Student: The target is a DUF4442 domain-containing protein from Cytophagales.

Target sequence: MTNRFDQLRQHLATLPVEARTPALTTTMQRIIPMLGTLGVVFEVYEAHHCQLYLPNVAAVQNGWGGIQAGGIYTTAESAMALVIGANLADNQVVVAKTVTIDYRRRAQGGIRATATLTSEGATHIGQTERGELTLTSPITDETGTEVAHCQAVWVWMPVR

Starting minibinder sequence: KITRKELIEWMKNMYKAIDESDDDDDNELVLTAVAVVVEFYLGGDYDADKIKTKKGLEEFLKEN

Backbone model:
Amino acid sequence: MTNRFDQLRQHLATLPVEARTPALTTTMQRIIPMLGTLGVVFEVYEAHHCQLYLPNVAAVQNGWGGIQAGGIYTTAESAMALVIGANLADNQVVVAKTVTIDYRRRAQGGIRATATLTSEGATHIGQTERGELTLTSPITDETGTEVAHCQAVWVWMPVR
Amino acid sequence: KITRKELIEWMKNMYKAIDESDDDDDNELVLTAVAVVVEFYLGGDYDADKIKTKKGLEEFLKEN
Repeated sequence: MTNRFDQLRQHLATLPVEARTPALTTTMQRIIPMLGTLGVVFEVYEAHHCQLYLPNVAAVQNGWGGIQAGGIYTTAESAMALVIGANLADNQVVVAKTVTIDYRRRAQGGIRATATLTSEGATHIGQTERGELTLTSPITDETGTEVAHCQAVWVWMPVR
Repeated sequence: KITRKELIEWMKNMYKAIDESDDDDDNELVLTAVAVVVEFYLGGDYDADKIKTKKGLEEFLKEN
């Protein structure tokens, strides 16, 4: 079964290189409306790695001009879910079972969440109809400082 | 920075891929991507909702 996100990335890769990231971002924001509502930028979306950026704009700010904690959480949760989803068949879904996030420091500017699969992890996901794994997402700010760290147990299964 | 000509060429290639494919799920995703990309780069002079169909994309390409 062909993975539709892998197909999308291949189609967009035929655009000139400077258009690929904006095209990926706008398309994924349409497909996943919450990410469009927040303005999450897709910097990298590959089979083993997802890197998402949340700009510090008014819509995602807390009452003091920083990025609201829920926006940080959503960005990290999405990076993890999407890198797992890049390895799933189109008739499978991934959901979080448990999530822990440690907010360490106030972010300066926007934040960036990354999630990475080992080759073993990606192979396991691609070979199983149902499964579970723990994944982490460090979150950095514009200075490169880790301002939060998210860990979650993910479960995938057929949608039917 | 993408030029209009480059974007139109990409869209023609996407139309050809849709026309030659029996994969309805991929074709629907491609049409969605084309509509979104057109709206982003060409702006409000184009109705992206009309380009979400194969026929709408074909008509857009006839004009460009």

All structures and binding effects here are computed estimates, untested by experiment.

For the first round, predict what E to L at binder position 39 does to target engagement.

Tutor: Probably weaker engagement. E39, on the binder's second helix, forms a salt bridge with target R30. Leucine has no charge to offer that arginine, which may be why the variant has no reliably modelled binding position.

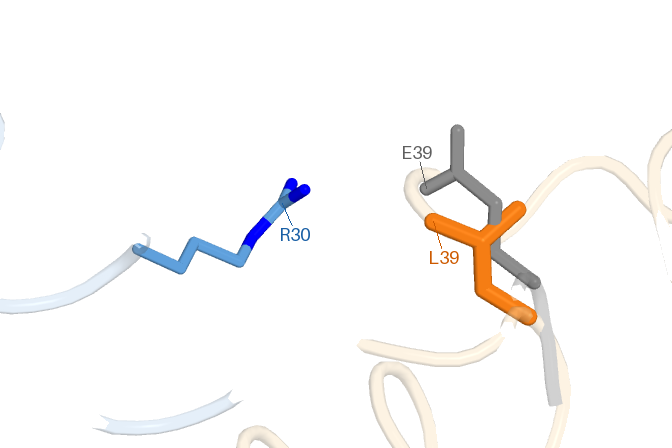
E to L at position 39, with the old side chain in gray, the new one in orange and target R30 in blue. Only one of the repeated predictions is pictured each time, with dashes for its possible hydrogen bonds; the description keeps to bonds found in a majority of the models.

Student: With A to S at position 33, is the variant predicted to bind more tightly than the running best?

Tutor: No, less tightly, by prediction. A33, also on the second helix, rests against target T27, and with serine the placement becomes uncertain. A hydroxyl may be costly to bury there.

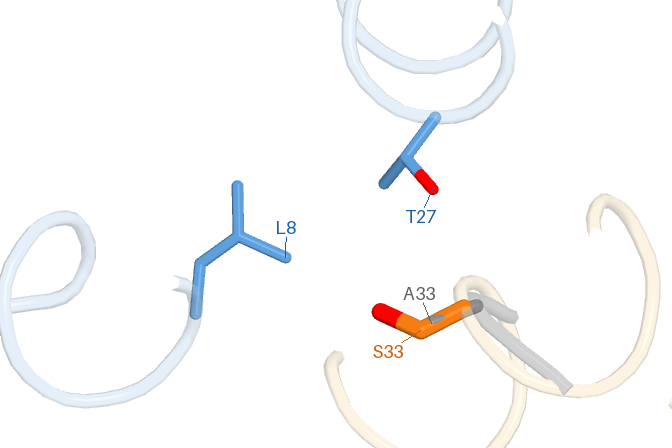
A to S at position 33, with target L8 and T27.

Student: Is the variant with A to V at position 33 expected to bind less well than the running best?

Tutor: No, comparable binding is expected. Valine grazes target L8, L12 and T27. Elsewhere, gains and losses seem to cancel: binder M14 reaches target T14, for instance, while binder W10 loses its hydrogen bond to the backbone of target H11. Alanine stays.

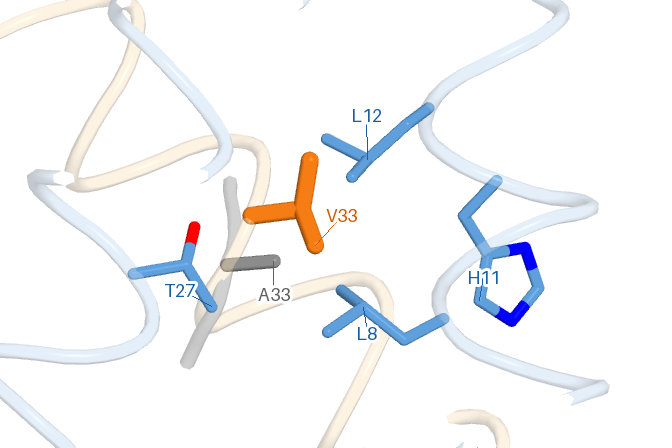
A to V at position 33, with target L8, H11, L12 and T27.

Student: If I to E at position 2 is made, does binding suffer?

Tutor: No, it is predicted to hold steady. I2, in the binder's opening loop, lies against target P16 and A19, whereas glutamate finds no lasting partner. Binder L7 now meets target P16, perhaps compensating. The starting design remains the running best.

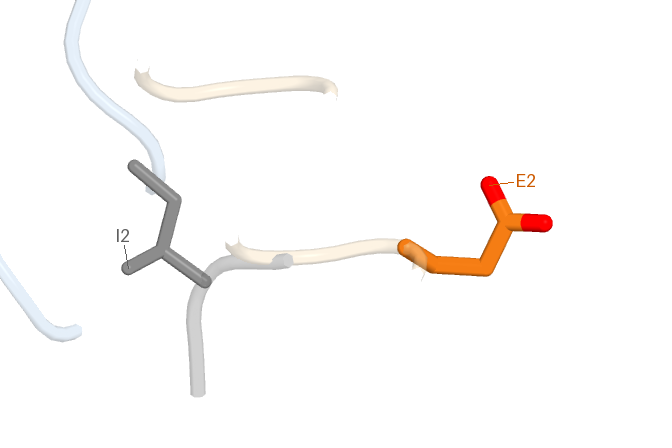
I to E at position 2, with the old binder laid onto the new pose and no target residue near enough to draw.

Student: Is Y to L at position 41 an improvement over the running best?

Tutor: No, it's a predicted step backward. Y41, on the binder's second helix, sits against target A19 and hydrogen-bonds to its backbone. The leucine variant has no convincing docked arrangement, plausibly because both ring and hydroxyl are gone.

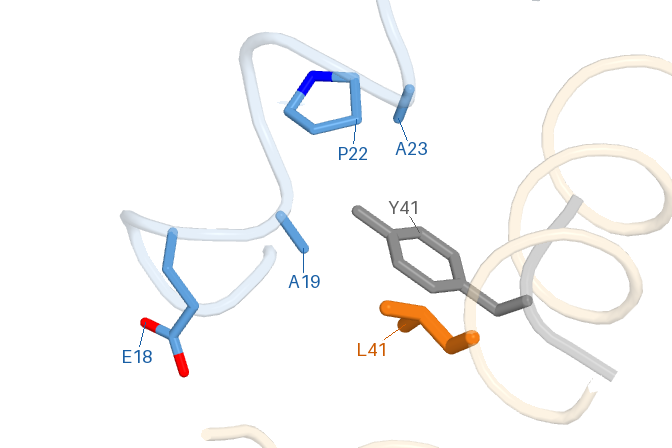
Y to L at position 41, with target E18, A19, P22 and A23.

Student: Predict the consequence of L to S at position 29.

Tutor: Probably weaker engagement. From the binder's second helix, L29 nestles among target R4, L8 and I31. Serine is likely too small and polar to fill that largely greasy site, and the modelled complex becomes unreliable.

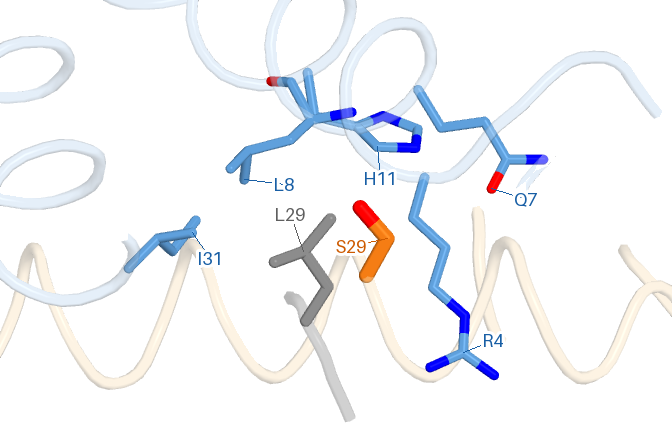
L to S at position 29, with target R4, Q7, L8, H11 and I31.

Student: Is M to E at position 14 expected to make the binder hold on more tightly?

Tutor: No, a looser hold is predicted. M14, on the binder's first helix, leans on target H11. The glutamate variant cannot be placed with confidence, so I can only infer that a charge serves less well there than methionine's flexible, nonpolar chain.

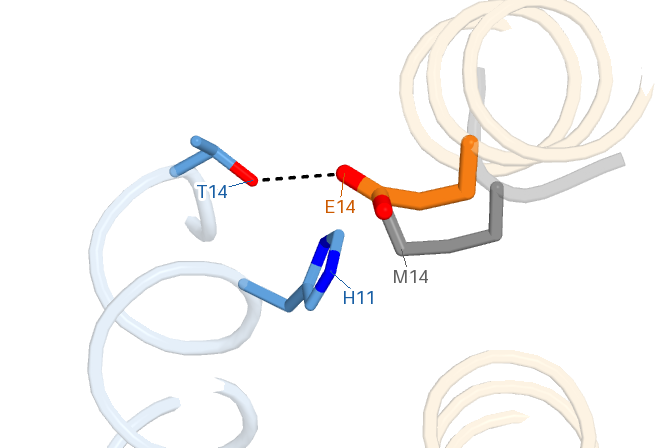
M to E at position 14, with target H11 and T14.

Student: Is poorer binding expected with V to F at position 37?

Tutor: Yes, weaker binding is predicted. V37, on the binder's second helix, touches target A23. A phenyl ring may be too bulky for that gap, though no dependable complex emerges to show a clash.

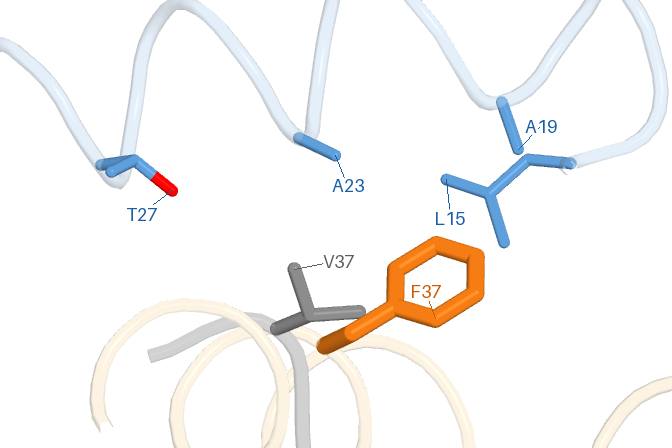
V to F at position 37, with target L15, A19, A23 and T27.

Student: Would binding suffer with Y to M at position 41?

Tutor: Yes, it is expected to suffer, and the docking is again uncertain. Methionine is more flexible than leucine, but neither can replace tyrosine's hydrogen bond to the backbone of target A19. These rounds don't separate the value of that bond from the ring's.

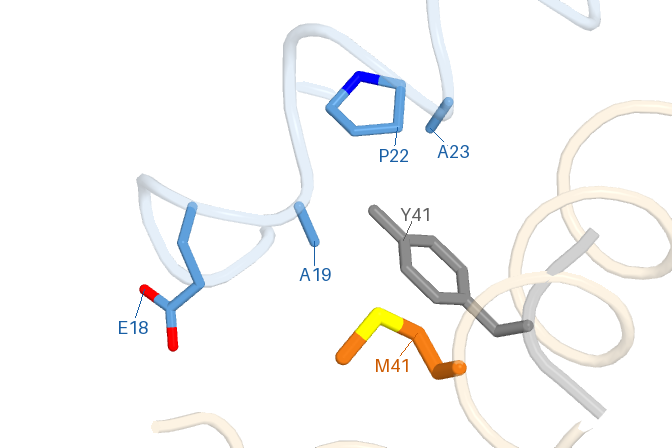
Y to M at position 41, with target E18, A19, P22 and A23.

Student: Is E to T at position 39 an improvement?

Tutor: No, the prediction is a step backward, with no well-defined binding mode. Threonine is polar but short and neutral. Like leucine, it cannot form the salt bridge to target R30, suggesting that polarity alone is insufficient.

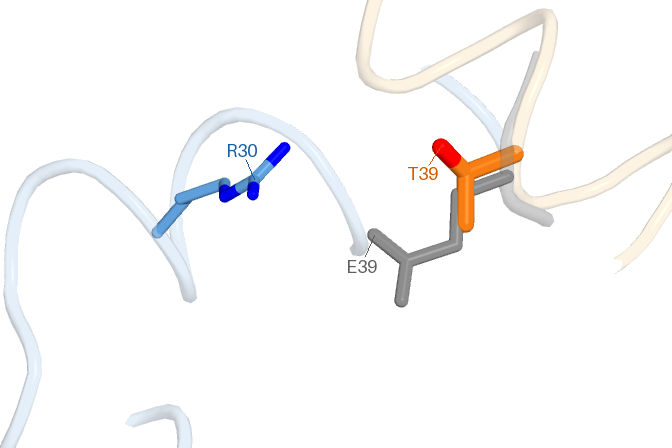
E to T at position 39, with target R30.

Student: Predict how I to F at position 2 affects engagement.

Tutor: Probably much stronger engagement, and this becomes the running best. Isoleucine touches target P16 and A19, while phenylalanine lies against L15 and P16 in a target loop. Aromatic rings often pack well on proline and leucine, which may explain the gain.

Other contacts shift too. Binder V36 gains target A23, and binder D26 meets target R4 but nears the like-charged target D90. Binder W10 loses target L12 and its hydrogen bond to target H11.

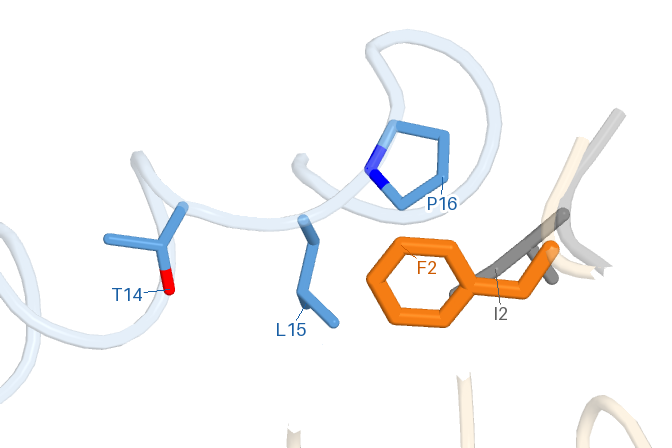
I to F at position 2, with the old binder laid onto the new pose, beside target T14, L15 and P16.

Student: With F to V at position 40, is the variant predicted to bind more tightly than this running best?

Tutor: No, far less tightly, by prediction. F40, on the binder's second helix, covers target A19 and P22. Valine probably cannot span that surface, and the variant finds no trustworthy placement.

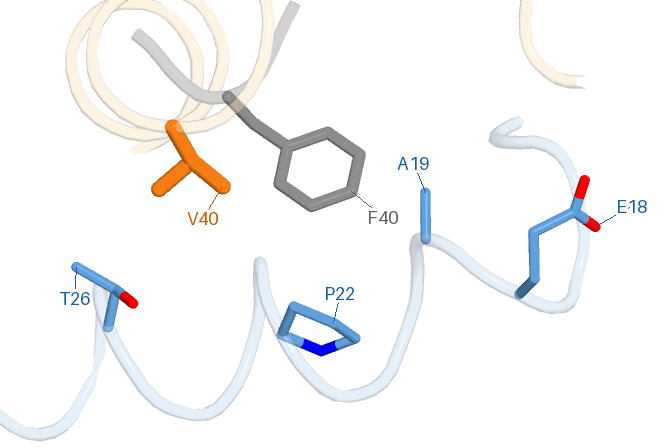
F to V at position 40, with target E18, A19, P22 and T26.

Student: Is the variant with L to E at position 29 expected to bind less well?

Tutor: Yes, far weaker binding is predicted, with no clear docking. In the running best, binder L29 contacts target R4, F5, L8 and I31. Despite the nearby arginine, glutamate would bring a charge among hydrophobic residues. Together with serine's result, this suggests the site needs a nonpolar side chain.

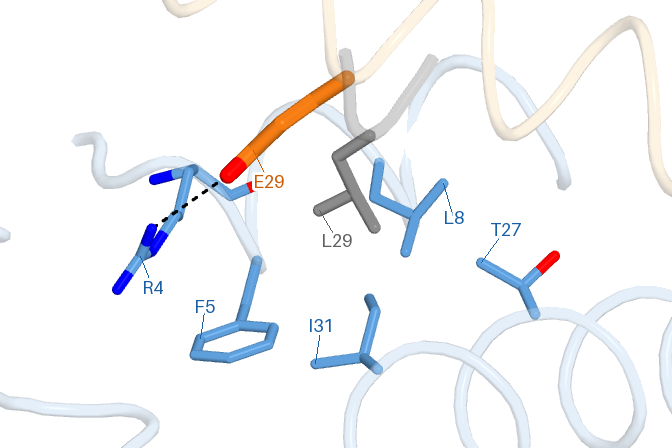
L to E at position 29, with target R4, F5, L8, T27 and I31.

Student: If D to V at position 26 is made, does binding suffer?

Tutor: Yes, it is predicted to suffer. D26, early in the binder's second helix, touches target R4 and sits near target D90. Valine removes that like-charge pairing and contacts target R4 and Q7. However, binder L29 loses target L8, among other shifts. Valine's branching next to the backbone also suits helices poorly, which might contribute.

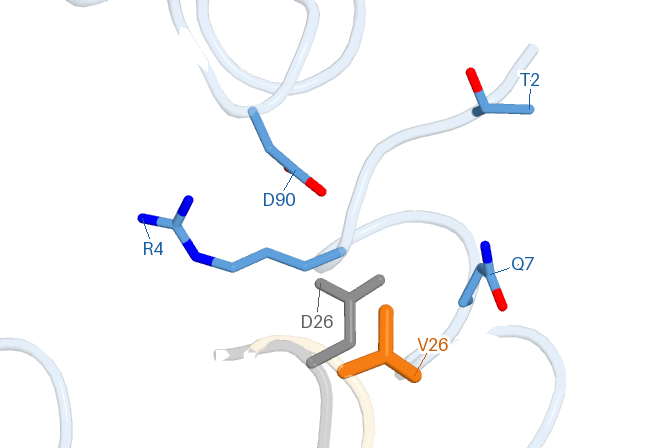
D to V at position 26, with target T2, R4, Q7 and D90.

Student: Is D to L at position 26 an improvement over the running best?

Tutor: Yes, a predicted improvement, and it is carried forward alongside binder F2. Leucine also contacts target R4 and Q7 and removes the charge near target D90. Since valine does the same, charge relief alone cannot explain the result. Leucine's longer reach and better fit in helices may matter, and here binder L29 keeps target L8.

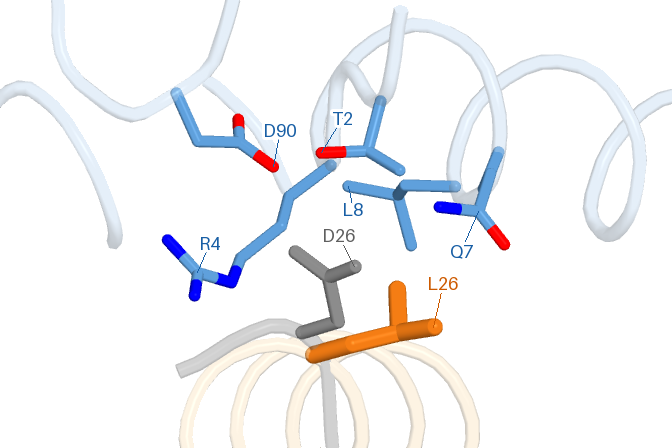
D to L at position 26, with target T2, R4, Q7, L8 and D90.

Student: Predict the consequence of A to L at position 33.

Tutor: Probably stronger engagement, so this substitution joins the running best. Alanine only brushes target L8, L12 and T27. Leucine adds equally light contact with target H11 and A23, while binder T32 gains target T27 and binder V36 gains target A23. Leucine may fill space that serine and valine cannot, although such faint contacts don't fully explain the gain, and those substitutions were made in the starting design.

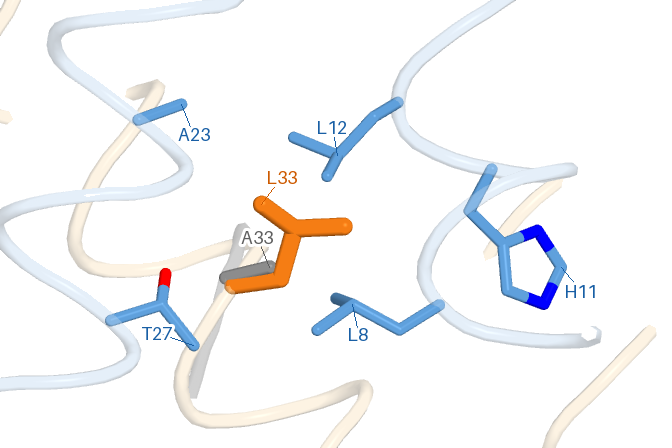
A to L at position 33, with target L8, H11, L12, A23 and T27.

Student: Where does that leave the design?

Tutor: The overall best combines I to F at position 2, D to L at position 26 and A to L at position 33. It is predicted to bind far better than the start, with a confidently modelled interface.

Final sequence: KFTRKELIEWMKNMYKAIDESDDDDLNELVLTLVAVVVEFYLGGDYDADKIKTKKGLEEFLKEN

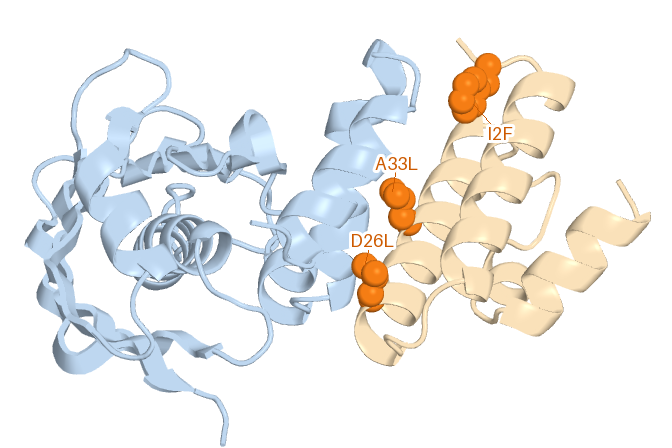
The final complex, with the target in pale blue, the binder in pale orange and side chains that differ from the start as orange spheres.

Student: What does this target want from a binder?

Tutor: The predictions favor a largely nonpolar face on the binder's second helix: leucine at 26 against target R4 and Q7, leucine at 29 against target L8 and I31, and leucine at 33. They favor aromatic rings at 2, against target L15 and P16, and at 40 and 41, around target E18, A19 and P22. In the final model, binder Y41 hydrogen-bonds to target E18. They also favor keeping glutamate at 39 for target R30 and methionine at 14 for target H11. Binder W10 and V36 add packing, though no substitution tests them.

They argue against serine at 29 or 33, glutamate at 14 or 29, removing the charge at 39, and losing the rings at 40 or 41. Shape appears to matter as much as greasiness, since valine at 26 and phenylalanine at 37 both weaken predicted binding.